# Antibody substitutions at the interface with a PapB/FocB regulator

The target was a PapB/FocB family fimbrial expression transcriptional regulator from Escherichia.

Target sequence: MSENHFEILLSLTPINSQKVRLALKNYFVDGCTRKKTCERNNVSQGYFSISMRKVMQTNRFVASIAEFYIPNRF

Starting antibody Fv: VH: QVQLVQSGAEVKKPGASVKVSCKAFGYTFTSYAMHWVRQAPGQGLEWVGWINTYSGETRYAQKFQGRVTMTRDTSISTAYMELSRLRSDDTAVYYCARIKKVFDKVKESWGQGTMVTVSS VL: DIQMTQSPSSVSASVGDRVTIACQASQYVLEDVNWYQQRPGKAPQLLIYAASRLQSGVPSRFSGSGSGTDFTLTINSLQPEDFATYYCQQLYDDPLTFGGGTKLEIK

Here is the predicted structure of the unmutated complex.
């Protein structure tokens, strides 16, 4: 996932903690593993899982409504 | 269509180095990490490491630390794995892969593999 | 490193059978497990991700379950094209270790 895509998704979530936001970036953008991500950013596994789910749900929601914003070709 | 195309088979002597290439097609190369996995003949899969294709940051499995170098050239969407001080137990097929995580909506993609044979 | 212990190492079964393959992690890995099918001479292909989610295009006779340390891949109504080697992989911590593989042979 690109950094710009991630930052847009993240802006649509209620996630405000900087350490959680950085953890999510390490995971989705940088490709780090869950364990290293949580250790590096001092975020619990449980809270990280909840936060990941919110980003995933937001991404799915955006994808499902995208057809209303993409113009018809020709 | 997402595709990973690897360089051809190589035969090396013990003590030499090998550099395997992996060219990506059909997606934004810098948006996804590249993983390297090897498989010795008749054996299982072994993770070698990965590279963040945007930043160039790498992580290697401990057994390869100090012998493996992963790089990329973003201008040609190509990842590289170099393994030095080769020995006979490095004989394997080496794969590059874009490995799927829970949140990735893209398909996981593997290269065709590169056979590296180390023989005296 | 997290070890993934896969069992059995091989299994013989008939078309139509139900086959279950087990994978046990040496540490808690949540649901961060992928399952792969590998045919001879081919790269691995993803079947299951996040322990239980079916990859797009994979037949519904494949299913995965488990969390924590114990994981299973199930093939319901085995087909001739399911003759392959199967691997689990944990993605919880680097190195992203694989199980030793299960060779599925059709009687």
């Amino acid at each position: 996932m690109s950094e710009n895509h991630f930052e847009i998704l993240l802006s649509l979530t209620p996630i405000n903690s900087q350490k959680v936001r950085l953890a999510l970036k390490n995971y989705f953008v940088d490709g780090c593993t869950r364990k290293k991500t949580c250790e590096r950013n001092n975020v619990s596994q449980g809270y990280f899982s909840i936060s990941m789910r919110k980003v995933m749900q937001t991404n799915r929601f955006v994808a499902s409504i995208a057809e209303f914003y993409i113009p018809n070709r020709f | 269509q997402v595709q990973l195309v690897q360089s051809g088979a190589e035969v090396k002597k013990p003590g030499a180095s090998v550099k395997v290439s992996c060219k990506a097609f059909g997606y934004t190369f810098t948006s996804y990490a590249m993983h390297w996995v090897r498989q010795a003949p008749g054996q299982g899969l072994e993770w070698v490491g990965w590279i963040n294709t945007y930043s160039g940051e790498t992580r290697y499995a401990q057994k390869f630390q100090g012998r493996v170098t992963m790089t990329r050239d973003t201008s040609i969407s190509t990842a590289y794995m170099e393994l030095s001080r080769l020995r006979s137990d490095d004989t394997a097929v080496y794969y590059c892969a874009r490995i799927k995580k829970v949140f990735d909506k893209v398909k996981e993609s593997w290269g065709q593999g590169t056979m590296v044979t180390v023989s005296s | 490193d997290i070890q993934m212990t896969q069992s059995p190492s091989s299994v013989s079964a008939s078309v139509g059978d139900r086959v279950t393959i087990a994978c046990q992690a040496s540490q808690y890995v949540l649901e961060d497990v992928n399952w792969y099918q590998q045919r001879p001479g081919k790269a691995p292909q993803l079947l299951i991700y996040a322990a239980s989610r079916l990859q797009s295009g994979v037949p519904s006779r494949f299913s995965g379950s488990g969390s924590g340390t114990d994981f299973t891949l199930t093939i319901n109504s085995l087909q001739p094209e399911d003759f392959a080697t199967y691997y689990c992989q944990q993605l919880y911590d680097d190195p992203l270790t694989f199980g030793g593989g299960t060779k599925l042979e059709i009687k």

Every structure and outcome described here was predicted by computation, and none was measured.

## CDR-H3 and CDR-L3

Trial 1 combined H:F103->N and L:D94->E (H: and L: mark the sequentially numbered heavy and light chains; target residues have no prefix). H:F103 had rested against F28, M52 and M56, and L:D94 against K36. Predicted affinity fell, so the starting design remained the baseline, the best design so far. The variant could not be placed reliably on the target. A small polar asparagine plausibly suited the hydrophobic patch poorly, but either substitution could have been responsible.

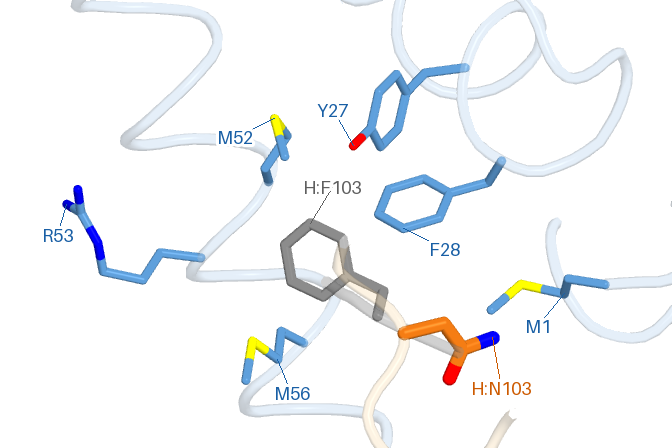
H:F103->N overlaid on the baseline pose near F28, M52 and M56, with the old side chain gray, the new one orange and target residues blue. Each close-up shows one of several predicted models, with close polar atoms joined by dashes; the discussion ignores those that don't recur across predictions.

Trial 2 made L:D93->E, where the aspartate had lain against K35 and formed salt bridges with K35 and K36. The variant was a far poorer predicted binder, and its binding geometry was uncertain. Glutamate keeps the charge but adds a methylene, so the exact placement of the carboxylate probably mattered.

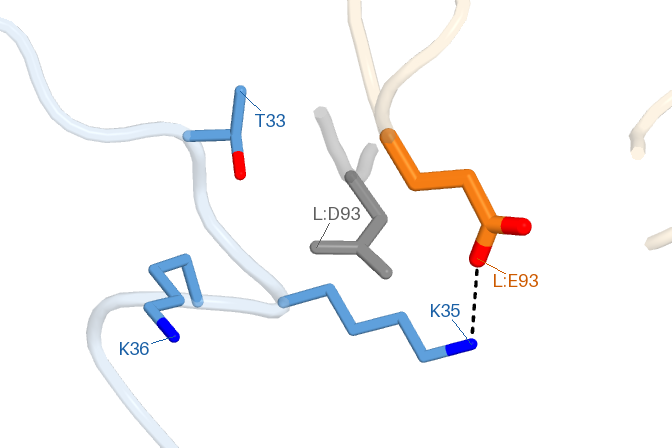
L:D93->E with target T33, K35 and K36.

Trial 3 tested H:F103->I at the contact with F28, M52 and M56. Predicted affinity was essentially unchanged, and the baseline stayed. Isoleucine reached F28 and M56 but not M52, while L:D94 gained a contact with T33 and a salt bridge with K36. An aliphatic side chain could apparently stand in for the ring.

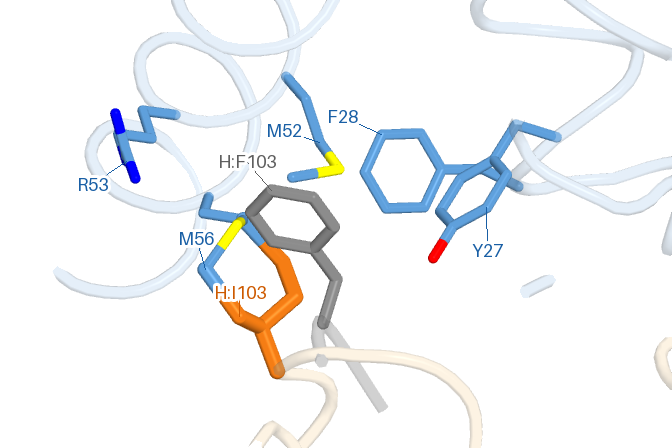
H:F103->I with target F28, M52 and M56.

Trial 4 introduced L:D94->F, replacing the aspartate that touched K36. This was computed to be unfavorable, and no dependable pose emerged. A bulky, uncharged ring was probably a poorer neighbor for the lysine than a small acid.

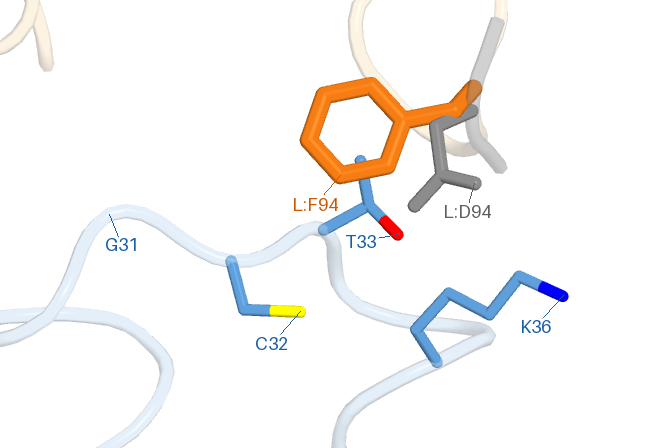
L:D94->F with target T33 and K36.

Trial 5 made L:Y92->W. The tyrosine had contacted R34, K35 and Q45, with main-chain hydrogen bonds to R34 and K35 and a hydrogen bond to Q45. The substitution was predicted to impair binding, and the new contacts could not be assigned. The larger indole may have fitted this closely paired stretch less well.

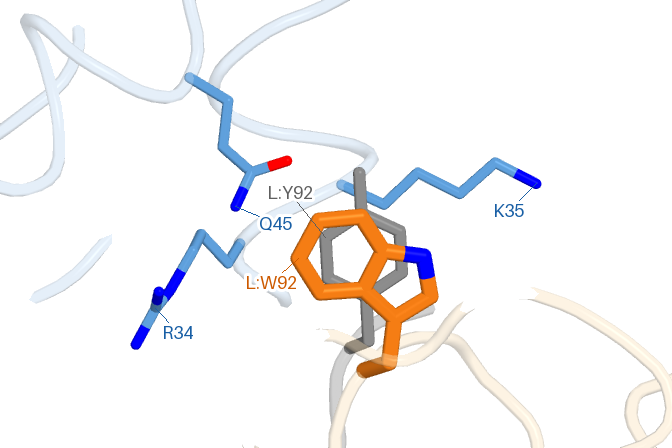
L:Y92->W with target R34, K35 and Q45.

Trial 6 paired H:K101->L with H:F103->Y. The lysine had hydrogen-bonded to the backbone of Y27, G31 and C32 and leaned on Y27 and G31; the phenylalanine had covered F28, M52 and M56. Predicted affinity rose, and this variant became the baseline. H:L101 touched G31 and had a backbone hydrogen bond with Y27, H:Y103 met M52 and M56, and H:W50 lost contact with G31. These changes did not explain the gain, and neither substitution could be credited alone.

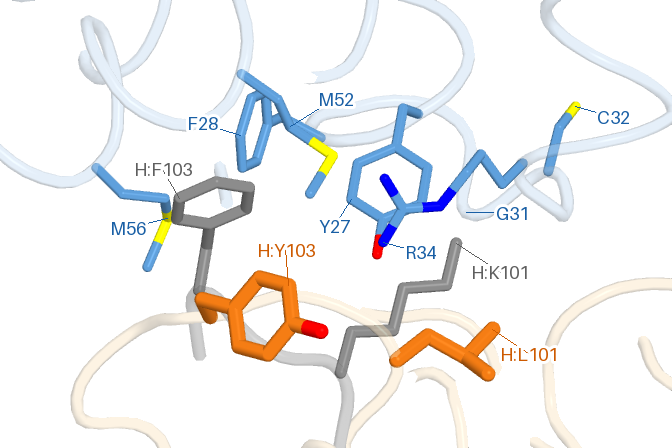
H:K101->L and H:F103->Y with target Y27, F28, G31, M52 and M56.

Trial 7 combined H:V102->L and L:Y92->E. In the new baseline, the valine touched Y27 and F28, and the tyrosine still engaged R34, K35 and Q45. Predicted affinity fell sharply, with no trustworthy pose. Loss of the aromatic surface, crowding by leucine, or both may have contributed.

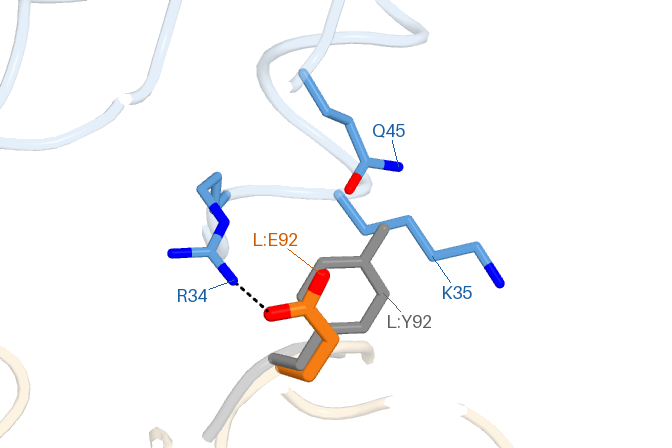
L:Y92->E with target R34, K35 and Q45.

Trial 8 applied L:D93->E to this baseline, in which the aspartate still bridged K35 and K36. It was again computed to be strongly unfavorable, and the pose was unresolved. The repeat suggested that the preference for the shorter acid held with either version of CDR-H3.

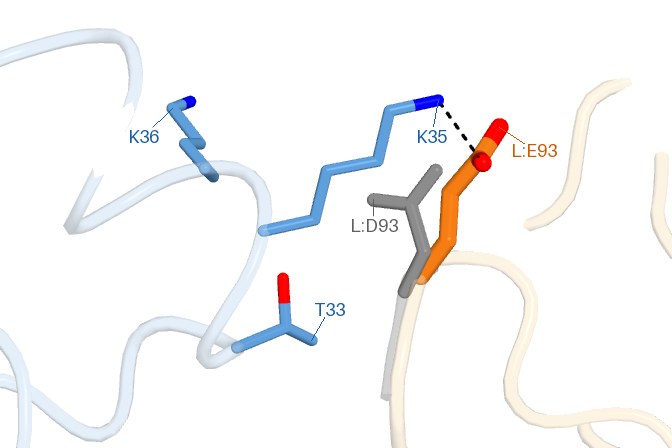
L:D93->E beside target T33, K35 and K36.

## The heavy chain at target residues Y27 to C32

Trial 9 made H:N52->S in CDR-H2, where the asparagine had only grazed D30. The variant was a far better predicted binder and became the baseline. Serine sat against D30 and hydrogen-bonded to it. H:W50 also regained G31, H:Y54 formed a hydrogen bond with E3, and H:S31 settled against M1. The shorter side chain probably let the loop approach more closely while offering the aspartate a well-placed hydroxyl.

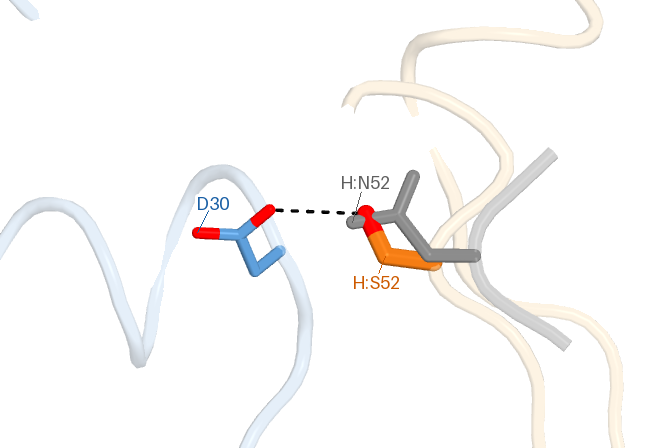
H:N52->S with target D30.

Trial 10 tested H:L101->R, replacing a leucine that now rested on Y27. The substitution was predicted to improve binding and was carried into the baseline. Arginine kept that contact and added hydrogen bonds to the backbone of Y27 and C32. The likely advantage was a long side chain able both to pack and to donate to carbonyl oxygens, which leucine's cannot do.

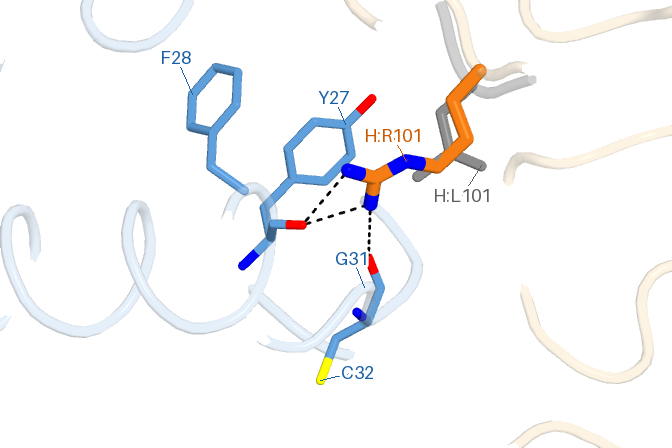
H:L101->R with target Y27, F28, G31 and C32.

## The basic stretch and the hydrophobic patch

Trial 11 introduced L:Y92->T. The tyrosine had lain along R34 and K35 and paired with their backbone. Predicted affinity fell steeply. Threonine hydrogen-bonded to R34 and kept the main-chain bond with K35, but lost the packing and the main-chain bond with R34. Although L:D93 gained packing against K36, H:Y103 parted from F28 and L:L30 from Q45. The tyrosine ring seemed to help seat the wider interface.

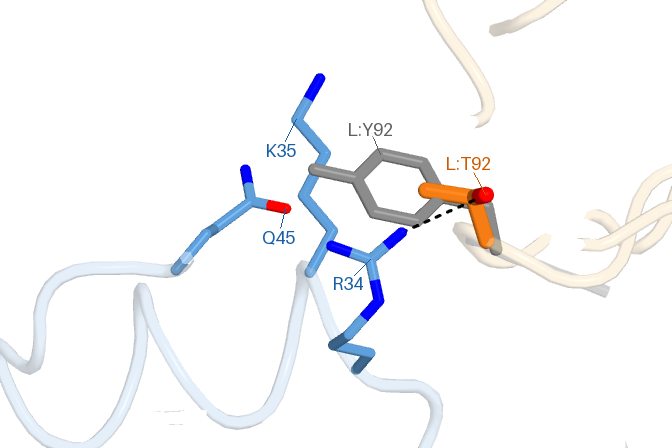
L:Y92->T with target R34, K35 and Q45.

Trial 12 made H:E57->T. The glutamate had formed a salt bridge with R40 while lying near the like-charged D30. The change was computed to be about neutral and was not kept. Threonine made no persistent target contact, while H:R101 gained contact with G31 and H:V102 a backbone hydrogen bond with Y27. Removing an attraction and a repulsion together may have left the balance unchanged.

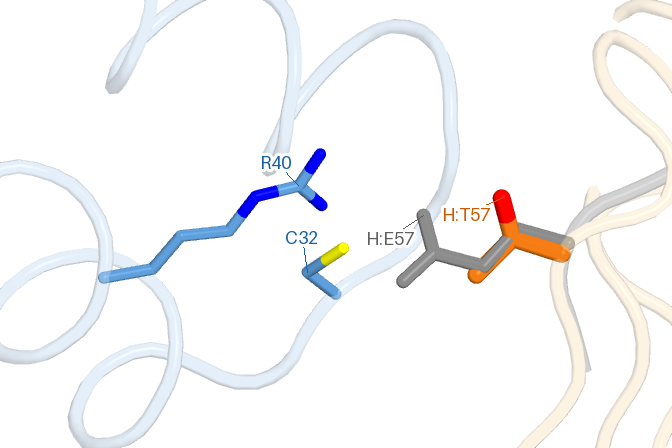
H:E57->T with target C32 and R40.

Trial 13 tested L:D94->L, where the aspartate now hydrogen-bonded to T33 as well as touching K36. This was predicted to impair binding severely. Leucine touched T33 and K36 without the hydrogen bond. The main-chain bond from L:Y92 to R34 disappeared, as did the contacts of H:Y103 with F28 and L:L30 with Q45. As with phenylalanine, hydrophobic bulk apparently could not replace a small polar acid.

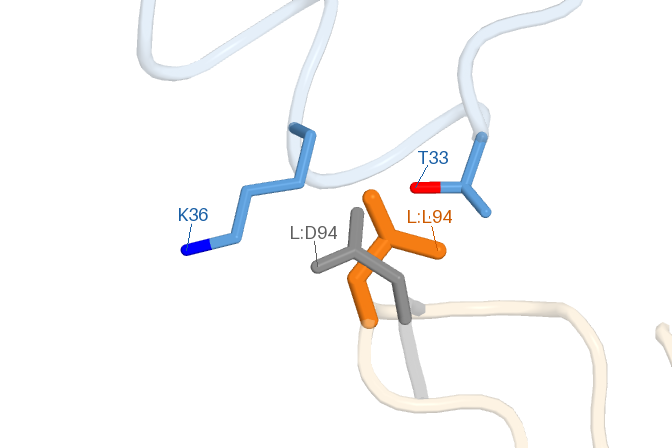
L:D94->L with target T33 and K36.

Trial 14 combined H:Y103->R and L:D94->G. The tyrosine had covered F28, M52 and M56, and the aspartate had engaged T33 and K36. The result was a much poorer predicted binder whose placement was uncertain. Putting a charge on the hydrophobic patch and removing the acid beside K36 were both plausible costs, but they could not be separated.

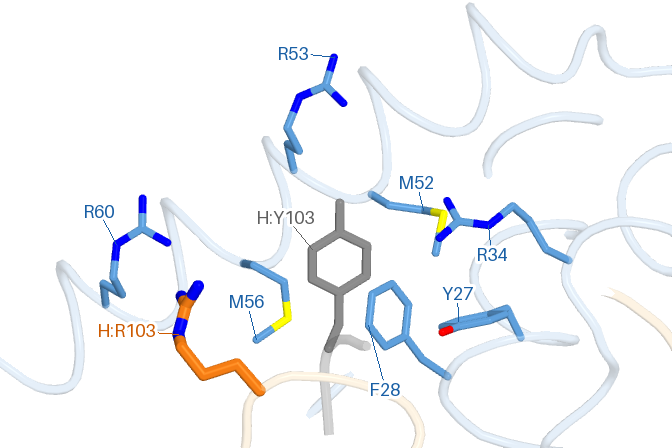
H:Y103->R overlaid on the baseline pose near target F28, M52 and M56.

## Light-chain contacts and the heavy-chain rim

Trial 15 paired L:L91->I with L:D93->S. The leucine had only brushed T33, whereas the aspartate had formed salt bridges with K35 and K36. The pair was computed to be highly unfavorable. Isoleucine remained marginal at T33, and serine touched K35 without the salt bridges. Hydrogen bonds from L:Q27 to K35, L:Y92 to R34 and L:D94 to T33 also vanished. The lost charge was the likelier cause, although it was not tested alone.

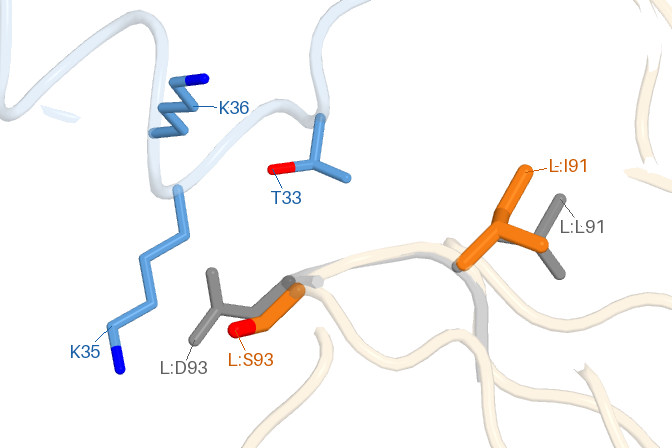
L:D93->S and L:L91->I with target T33, K35 and K36.

Trial 16 made L:D32->Q in CDR-L1, at an aspartate salt-bridged to R34. Predicted affinity fell a long way, and the model gave no reliable contacts. A neutral amide cannot form that ion pair, which probably accounted for the loss.

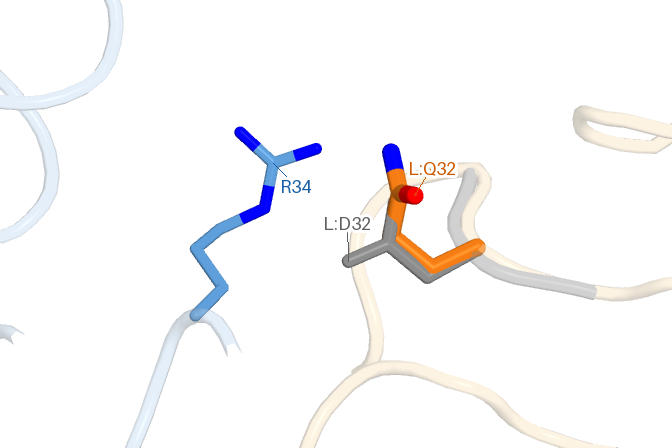
L:D32->Q overlaid on the baseline pose beside target R34.

Trial 17 combined H:S31->N and L:Y92->Q. The serine had touched M1 and S2, with a main-chain bond to M1; the tyrosine had packing and main-chain bonds with R34 and K35. The variant was a poorer predicted binder. Asparagine preserved the serine's contacts. Glutamine still touched R34 and K35 and gained a hydrogen bond to Q45, but lost the main-chain bond with R34. L:L30 also left Q45, and H:R59 no longer lay near the like-charged K36. These shifts pointed tentatively to the light-chain substitution.

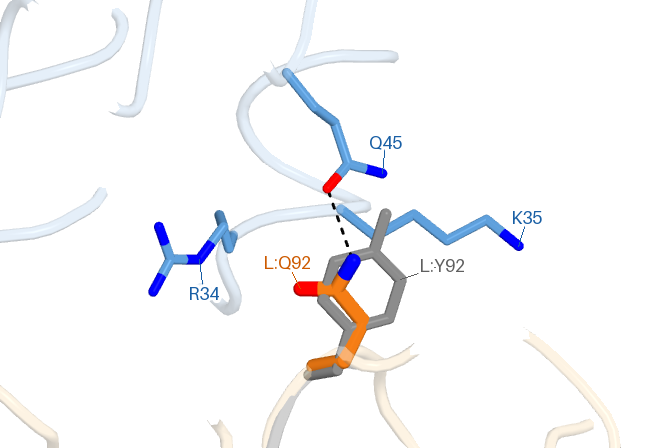
L:Y92->Q with target R34, K35 and Q45.

Trial 18 tested H:E57->S at the glutamate that paired with R40 and lay near D30. Predicted affinity held about level, and the baseline was retained. Serine had no lasting contact with the target, while H:R101 picked up G31. As with threonine, the result suggested that the glutamate contributed little overall.

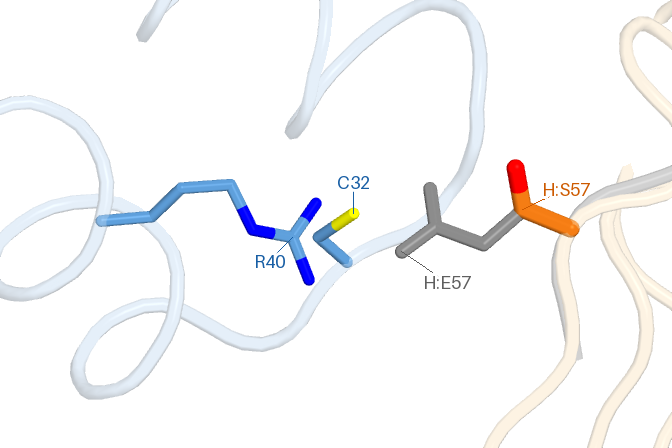
H:E57->S with target C32 and R40.

## The whole interface

The best design was the baseline established in trial 10. Relative to the start it carried H:N52->S, H:K101->R and H:F103->Y, and it was a far better predicted binder with a confidently modelled interface.

Final sequence: VH: QVQLVQSGAEVKKPGASVKVSCKAFGYTFTSYAMHWVRQAPGQGLEWVGWISTYSGETRYAQKFQGRVTMTRDTSISTAYMELSRLRSDDTAVYYCARIKRVYDKVKESWGQGTMVTVSS VL: DIQMTQSPSSVSASVGDRVTIACQASQYVLEDVNWYQQRPGKAPQLLIYAASRLQSGVPSRFSGSGSGTDFTLTINSLQPEDFATYYCQQLYDDPLTFGGGTKLEIK

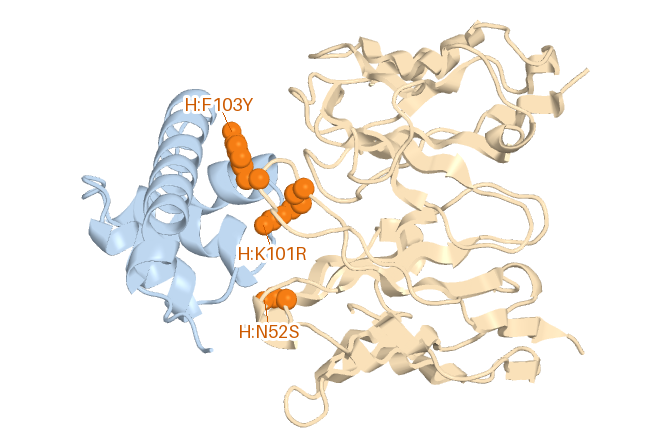
The final complex, with the target pale blue, the antibody pale orange and the side chains that differ from the start as orange spheres.

Against the target's basic stretch, R34 to K36, the predictions favored aspartates at L:32, L:93 and L:94, together with tyrosine at L:92 lying along R34 and K35. Every variant that altered one of these positions was a poorer predicted binder. The changes to avoid were removing the charge at L:32, lengthening the acid at L:93, placing hydrophobic bulk at L:94, and exchanging the tyrosine for either a larger or a smaller residue.

On the heavy chain, the predictions favored a small hydrogen-bonding serine at H:52 facing D30, and arginine over leucine at H:101 for reaching the backbone of Y27 and C32. The patch formed by F28, M52 and M56 accepted an aromatic or aliphatic side chain at H:103; asparagine and arginine there appeared only in paired substitutions computed to be unfavorable. H:57 was permissive, with glutamate, threonine and serine giving similar predicted affinity.